A small, cysteine-rich domain gives an antibody a mixed surface to hold. At this site on the E3 ubiquitin ligase TRIM40, from the nasuta subgroup, hydrophobic side chains and exposed loop backbone lay beside a helix, with charged residues at the margins. A binder had to cover the greasy parts while finding partners for any polar groups it took out of water. All structures and binding effects here were model predictions, and experiments might show otherwise.

The target sequence was: MNADSDVCPICLCPKRRIVSIRCKHTFCKNCLKDYYAISDVKTCPMCRAPFEYYIRESFGSIRIVFLN

The starting antibody Fv, numbered sequentially along each chain, was: VH: EVQLVESGGGLVQPGGSLRLSCAASGFPFKYYHINWVRQAPGKGLEWVGFIRNISPRDTTEYSTSVKGRFTISRDNSKNTLYLQMNSLRAEDTAVYYCARGLLGNYADFWGQGTLVTVSS VL: DIQMTQSPSSLSASVGDRVTITCRASSSNNFLHWYQQKPGKAPKLLIYDTSNLQSGVPSRFSGSGSGTDYTLTISSLQPEDFATYYCQQFEGMQLTFGQGTKLEIK

Predicted starting complex, target first:
């Protein structure tokens, strides 16, 4: 799975409501939240970097949302 | 406890059809991709196909050896995966396993398999 | 068609030996997975993401590699390690398995 793919590496479908994490990989928002809750390892599906929040851009602003 | 239990295997003639089931329990089934993997007697593992988790609904991928003949489906309300096999050939003789994966890139739990024999 | 090549196809070794099994992927891949299958049983995940041990797997198992070349190592072979070992990658929306390596204990 390529780092900048249009496909979410969690659901294996086109990304929707895209968010990023600190390593800059992107995912569907709901897929990332569900993965974080279910996964024991809590690392990026693409590069295995640990994370605890995601980043969302909205209306020209950036929001950080903690998952823990 | 996580469980995957395959059923529906048996003897069938070439050109026939058979439907396998995989009953899942002990985990949130709808969030997992589920694979079918088969193993002919004395041979290695061969991926058959998978069905994605809940999004988008019920999309599948198949190996070229079975595409057009096999159909994977799931019923998340019953925690059950299905494999419909049509136009069966002798080369489809194998033990069929279901196997789950959270991200789709590997399978962390496997059922014990069900034997399908295609023979005249 | 994506093909993975395992080496050797089979080997015999003694209890206590260090055993290495290799897997060559047909294309570059950052993550490779290993399974153990004992006779008459379903496969069991040993190592995911190249080097991470699955829960309950003894520490004598380890994995390494990058690009197209990957290894599974058993540091001190035990009698219960008699099995066939498969590597696996995910690419192009499909799982691809190596042909297997049968390990026999002397």
């Amino acid at each position: 799975m390529n780092a900048d793919s249009d496909v979410c590496p969690i659901c294996l479908c086109p990304k929707r409501r895209i968010v990023s994490i600190r390593c800059k990989h992107t995912f569907c928002k709901n897929c990332l939240k569900d993965y974080y809750a279910i996964s024991d390892v809590k690392t990026c599906p693409m590069c295995r970097a640990p994370f605890e929040y995601y980043i969302r851009e909205s209306f020209g602003s950036i929001r950080i949302v903690f998952l823990n | 406890e996580v469980q995957l239990v395959e059923s529906g295997g048996g003897l069938v003639q070439p050109g026939g059809s058979l439907r396998l089931s995989c009953a899942a329990s002990g985990f949130p089934f709808k969030y997992y991709h589920i694979n079918w993997v088969r193993q002919a007697p004395g041979k290695g593992l061969e991926w058959v196909g998978f069905i994605r988790n809940i999004s988008p609904r019920d999309t599948t991928e198949y190996s070229t050896s079975v595409k057009g003949r096999f159909t994977i489906s799931r019923d998340n309300s019953k925690n059950t995966l299905y494999l419909q096999m049509n136009s069966l050939r002798a080369e489809d003789t194998a033990v069929y396993y279901c196997a789950r994966g959270l991200l789709g890139n590997y399978a962390d739990f496997w059922g014990q398999g069900t034997l399908v024999t295609v023979s005249s | 068609d994506i093909q993975m090549t395992q080496s050797p196809s089979s080997l015999s070794a003694s209890v206590g030996d260090r055993v290495t099994i290799t897997c060559r992927a047909s294309s570059s891949n950052n993550f490779l997975h290993w399974y153990q299958q004992k006779p008459g049983k379903a496969p069991k995940l040993l190592i995911y993401d190249t080097s991470n041990l699955q829960s309950g797997v003894p520490s004598r198992f380890s994995g390494s590699g990058s690009g197209t070349d990957y290894t599974l190592t058993i540091s001190s072979l035990q009698p219960e390690d008699f099995a066939t070992y498969y590597c696996q990658q995910f690419e192009g929306m499909q799982l691809t398995f190596g042909q297997g390596t049968k390990l026999e204990i002397k």

At the start, target L12 was surrounded by heavy-chain H33, F50 and R52 and light-chain F90 and M93. H33 and R52 also hydrogen-bonded to the target backbone, at I10 and L12 respectively. Heavy-chain Y31 and L102 lay against the target helix, and heavy-chain L103 sat among target I10, Y35 and P45. Light-chain F31 and D49 met target R48.

Variant 1 combined heavy-chain N53→F and N105→Q, and predicted binding was greatly reduced. N53, in CDR-H2, had only grazed target I10 and C11, as N105, in CDR-H3, had grazed target R48. The variant could not be placed reliably on the target, and such faint original contacts did not explain why.

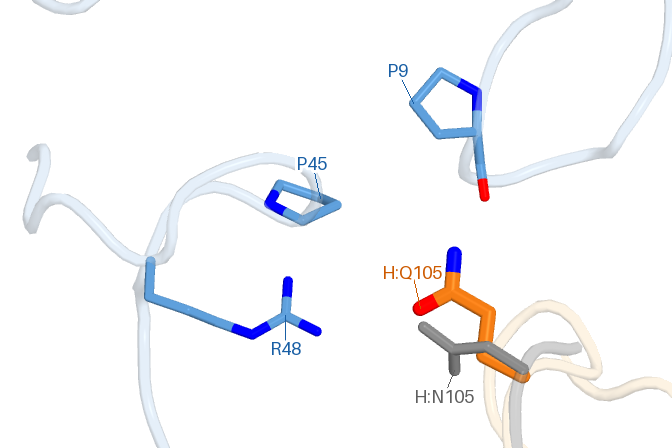
Heavy-chain N105→Q, laid onto the earlier design's pose, with the old side chain gray, the new one orange and target P9, P45 and R48 blue. Here and below, any dashes link polar atoms that lie close in one sampled model; the text goes by what most predictions agree on, which may be fewer bonds.

Variant 2, with heavy-chain L102→T and light-chain D49→Y, was a much poorer predicted binder. L102 had covered target Y35, I38 and S39, while D49, in CDR-L2, had formed a salt bridge with target R48. No dependable binding geometry emerged. The smaller hydrophobic surface, the missing negative charge or both could have been responsible.

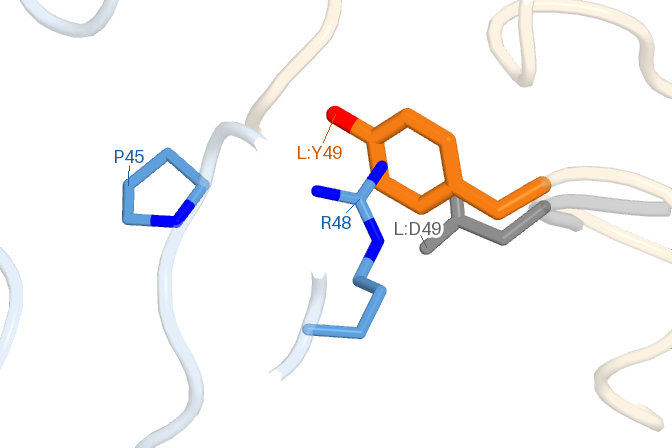
Light-chain D49→Y near target P45 and R48, with the variant superimposed on the earlier design's pose.

Heavy-chain R52→T, alone in variant 3, sharply reduced predicted binding. This CDR-H2 arginine had rested against target L12 and hydrogen-bonded to its backbone, and without it the antibody's placement became uncertain. Threonine was probably too short to do either job.

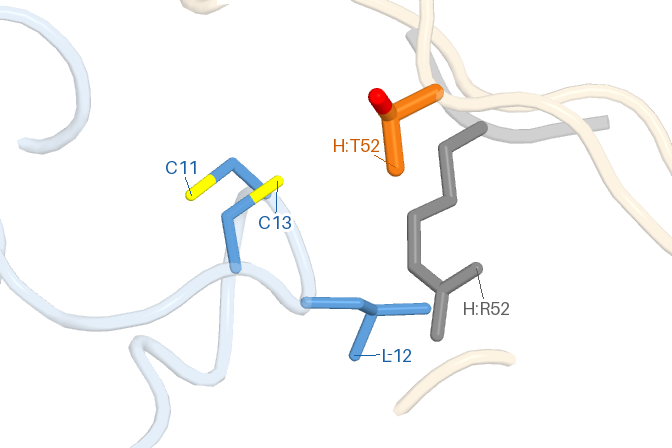
Heavy-chain R52→T beside target C11, L12 and C13.

Variant 4 paired heavy-chain S55→N with light-chain N29→S, and predicted binding improved. In CDR-H2, S55 had merely brushed target C11 and C13, whereas the longer asparagine settled against target C31 in the helix. Light-chain position 29 had no persistent contact before or after. The added reach at 55 was the likelier explanation, although it was not tested alone. Both substitutions were carried forward in the new running best.

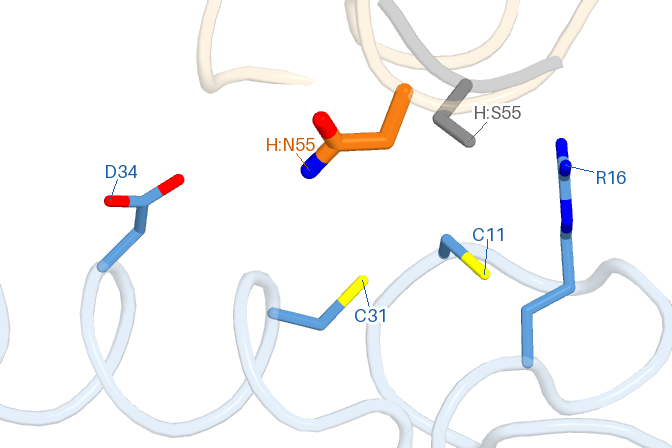
Heavy-chain S55→N with target C11, R16, C31 and D34.

With heavy-chain H33→V, variant 5 was a far poorer predicted binder than the running best. The CDR-H1 histidine had hydrogen-bonded to the backbone of target I10 and lain against C11 and L12. Valine, whose side chain cannot form hydrogen bonds, only skimmed I10 and L12, which plausibly loosened the hold on this loop. At target R48, light-chain Y48 took over from light-chain F31.

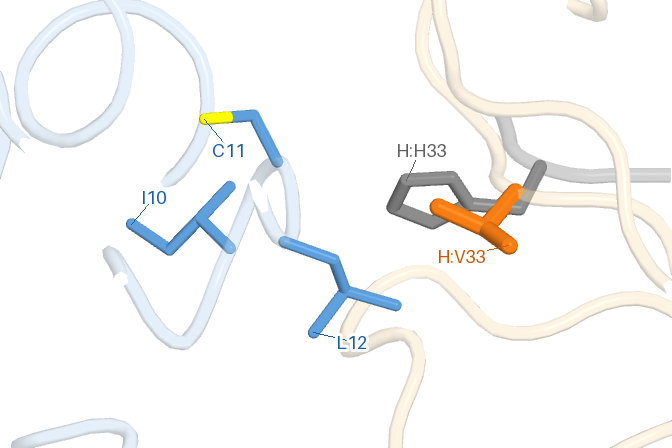
Heavy-chain H33→V facing target I10, C11 and L12.

Variant 6 introduced heavy-chain Y31→I and F50→P, which together greatly reduced predicted binding. Isoleucine kept the tyrosine's contact with target I38 but not with D34, and proline gave up the phenylalanine's contact with target L12. Nearby, heavy-chain I54 gained target C11, while heavy-chain N55 and P56 lost target C31 and C13. Proline may have disturbed CDR-H2, but the loss of either aromatic ring could also have mattered.

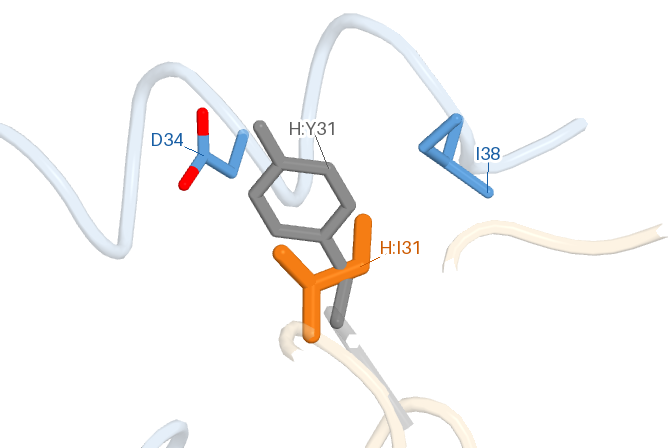
Heavy-chain Y31→I next to target D34 and I38.

In variant 7, heavy-chain N53→M and light-chain D49→E gave a much poorer predicted binder. The antibody sat differently on the target. Where N53 had been at the fringe of target I10 and C11, methionine lay among I10, Y35 and P45, the patch that heavy-chain L103 occupied in the running best. Glutamate kept the negative charge but lost the salt bridge to target R48. The new hydrophobic contacts apparently did not make up for the rearrangement.

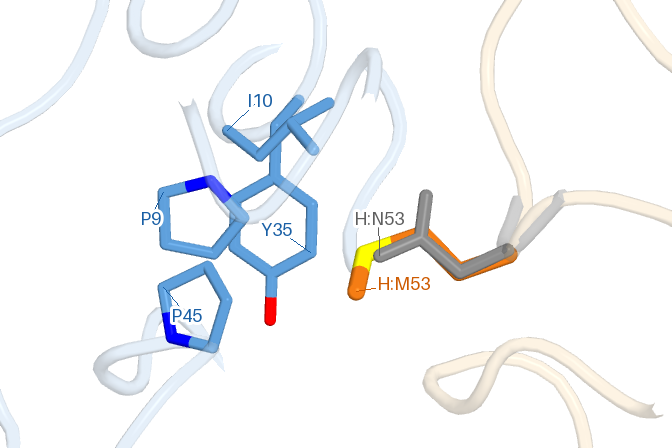
Heavy-chain N53→M among target P9, I10, Y35 and P45, with the old binder laid onto the new pose.

Variant 8 carried heavy-chain H33→T, and predicted binding was strongly reduced. No trustworthy complex was obtained, so the threonine's contacts could not be read. A hydroxyl on a short side chain seemed unable to replace a ring that both reached the backbone of target I10 and covered C11 and L12.

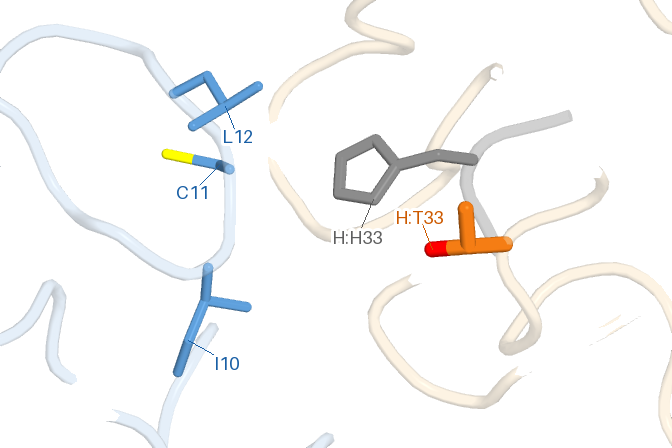
Heavy-chain H33→T alongside target I10, C11 and L12.

Heavy-chain H33→V and L103→W made variant 9 a far poorer predicted binder. Tryptophan kept the leucine's partners, target I10, Y35 and P45, while valine retained only L12. Heavy-chain R52 gained contacts with target C11 and C13, and heavy-chain G104 formed a backbone hydrogen bond with target P9. However, heavy-chain N55 left target C31, and heavy-chain L102 left Y35 and I38. Because H33→V had been very costly alone, the tryptophan's own effect remained unclear.

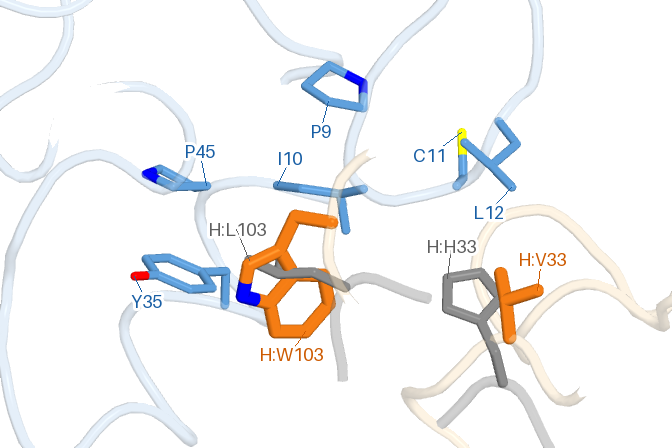
Heavy-chain L103→W and H33→V with target P9, I10, C11, L12, Y35 and P45.

In variant 10, heavy-chain G104→K reduced predicted binding. The CDR-H3 glycine had scarcely reached target L12. Lysine made a backbone-to-backbone hydrogen bond with target P9 and also bonded to the backbone of P45, while heavy-chain R52 and N105 gained target C13 and L12. Against that, heavy-chain L102 lost target Y35, I38 and S39, and this retreat from the helix may have outweighed the gains.

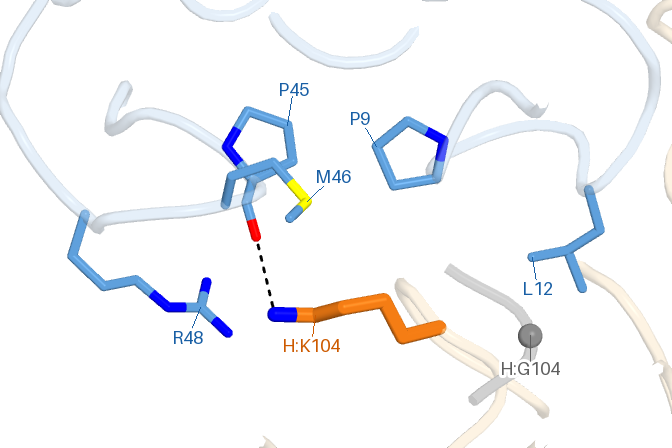
Heavy-chain G104→K near target P9, L12, P45, M46 and R48, with the old binder superimposed on the new pose.

Variant 11, carrying light-chain F90→W, was a poorer predicted binder. Either ring in this CDR-L3 position lay against target L12, so the larger one found no new partner. Meanwhile heavy-chain N55 lost target C31 and light-chain F31 lost target R48, suggesting that the extra bulk had nudged the antibody away from its outer contacts.

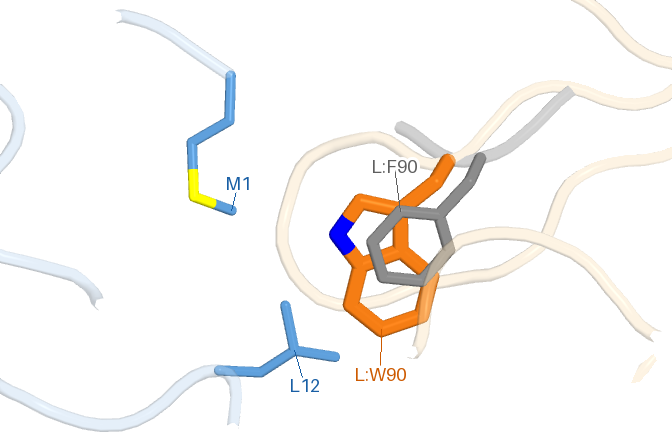
Light-chain F90→W with target M1 and L12.

Heavy-chain G104→R improved predicted binding in variant 12. Like lysine, arginine replaced the glycine's marginal contact with hydrogen bonds to the backbone of target P9 and P45, and heavy-chain R52 and N105 again gained target C13 and L12. This time heavy-chain L102 kept target Y35, though it lost I38 and S39. Light-chain N52 also hydrogen-bonded to target R48 as light-chain F31 released it. These differences may have separated arginine from lysine, since charge alone could not. R104 joined the running best.

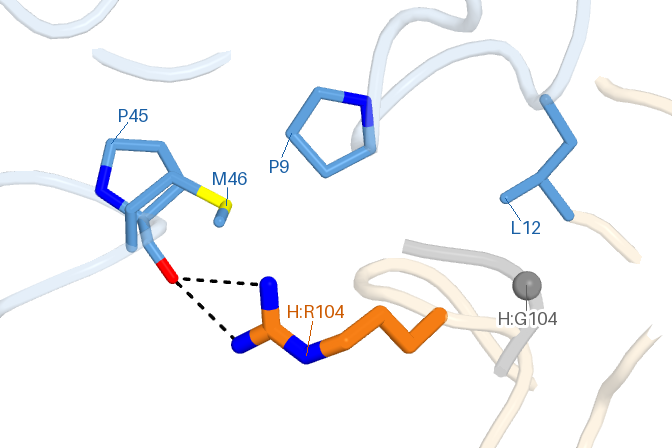
Heavy-chain G104→R near target P9, L12, P45 and M46, with the old binder laid onto the new pose.

Variant 13 combined heavy-chain Y31→G with light-chain F31→G, and predicted binding was greatly reduced. The tyrosine had covered target D34 and I38, and the phenylalanine had by then come to rest on target M46. The glycines left only a faint contact with I38. Heavy-chain R104 and light-chain N52 also lost their hydrogen bonds to target P45 and R48, although light-chain N30 gained target N2. Removing both rings probably left the edges of the interface poorly supported.

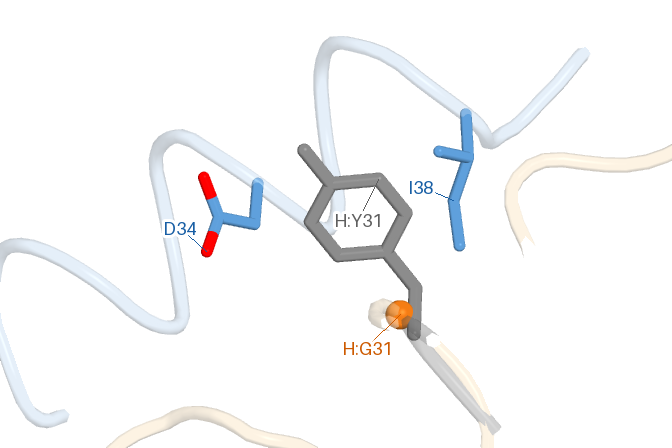
Heavy-chain Y31→G opposite target D34 and I38.

Variant 14, with heavy-chain P28→I and P56→G, was a better predicted binder. P28 had lain against target I38, and P56 against target C11 and C13, yet their replacements only brushed those residues. The contacts therefore did not explain the gain. Removing prolines might have let CDR-H1 or CDR-H2 settle more comfortably, but neither substitution was isolated. Both entered the running best.

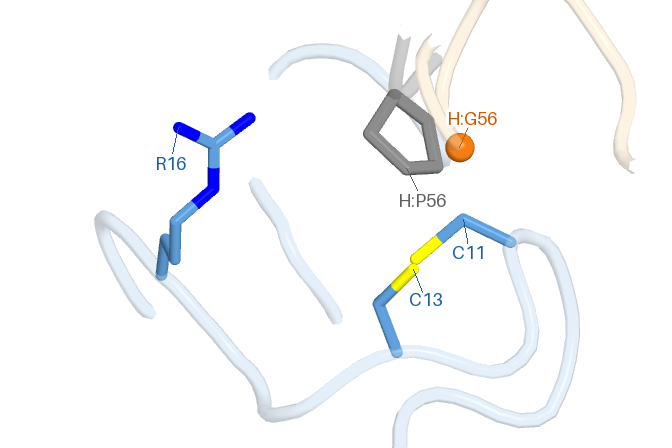
Heavy-chain P56→G beside target C11, C13 and R16.

Heavy-chain R52→M and N105→W sharply reduced predicted binding in variant 15. R52 had been hydrogen-bonding to the backbone of target C11 and L12 while resting on L12 and C13, and N105 had also touched L12. The variant's position on the target was unresolved. Methionine offered length without arginine's hydrogen-bond donors, and tryptophan may have crowded L12, so either could have contributed.

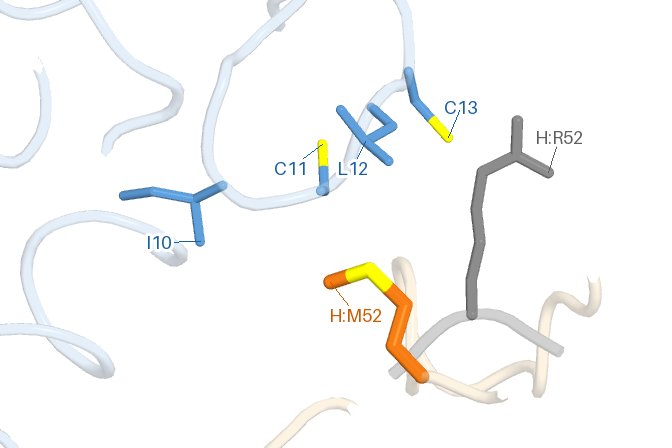
Heavy-chain R52→M with target I10, C11, L12 and C13.

Variant 16 carried heavy-chain Y31→N and L103→S and was a poorer predicted binder. Asparagine hardly reached the tyrosine's partners, target D34 and I38. Serine traded the leucine's fit among target I10, Y35 and P45 for glancing contacts with P9, I10, P45 and R48. Heavy-chain L102 regained target I38, but light-chain M93 lost target V7. Target R48 gained light-chain Y48, lost its hydrogen bond to light-chain N52 and came close to the like-charged heavy-chain R104. Thinner packing and charge repulsion were both plausible costs.

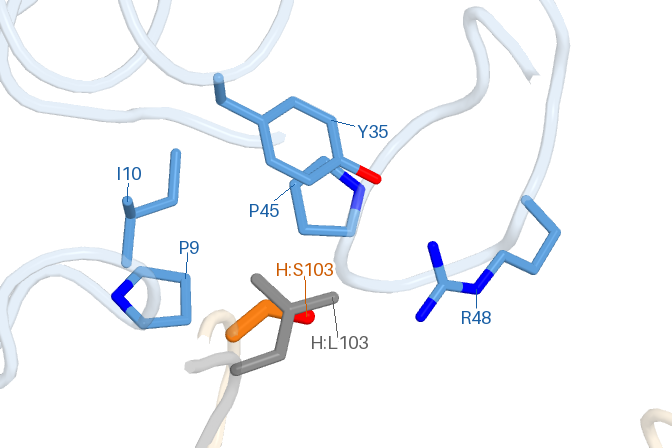
Heavy-chain L103→S among target P9, I10, Y35, P45 and R48.

The best design overall was variant 14, a far better predicted binder than the start, with a confidently modelled interface. It carried heavy-chain P28→I, S55→N, P56→G and G104→R, together with light-chain N29→S.

Its sequence was: VH: EVQLVESGGGLVQPGGSLRLSCAASGFIFKYYHINWVRQAPGKGLEWVGFIRNINGRDTTEYSTSVKGRFTISRDNSKNTLYLQMNSLRAEDTAVYYCARGLLRNYADFWGQGTLVTVSS VL: DIQMTQSPSSLSASVGDRVTITCRASSSSNFLHWYQQKPGKAPKLLIYDTSNLQSGVPSRFSGSGSGTDYTLTISSLQPEDFATYYCQQFEGMQLTFGQGTKLEIK

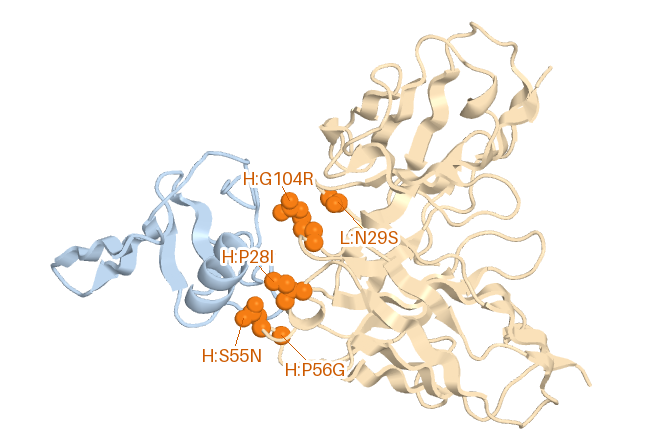
The whole final complex, with the target pale blue, the binder pale orange and the side chains that differ from the start as orange spheres.

Taken together, the predictions favored a binder that enclosed target L12 and hydrogen-bonded to the loop backbone around it. That called for side chains with both reach and hydrogen-bond donors, namely histidine at heavy-chain 33 and arginine at heavy-chain 52, supported by phenylalanines at heavy-chain 50 and light-chain 90. Arginine at heavy-chain 104 extended this backbone recognition to target P9 and P45 and was preferred to glycine or lysine.

Along the helix, the favored design had an aromatic ring at heavy-chain 31 over target D34 and I38, and leucines at heavy-chain 102 and 103 against target Y35. Heavy-chain N55 lay on target C31 and hydrogen-bonded to D34. These preferences rested on paired substitutions and were less certain, as was the benefit of replacing the prolines at heavy-chain 28 and 56.

The predictions argued against shortening heavy-chain H33 or R52, enlarging light-chain F90 to tryptophan, or stripping the aromatic rings from the edges of the site. Replacing light-chain D49 also fared badly, though it was never tested alone. New contacts were no guarantee of better predicted binding, particularly when the hold on the target helix loosened as they formed.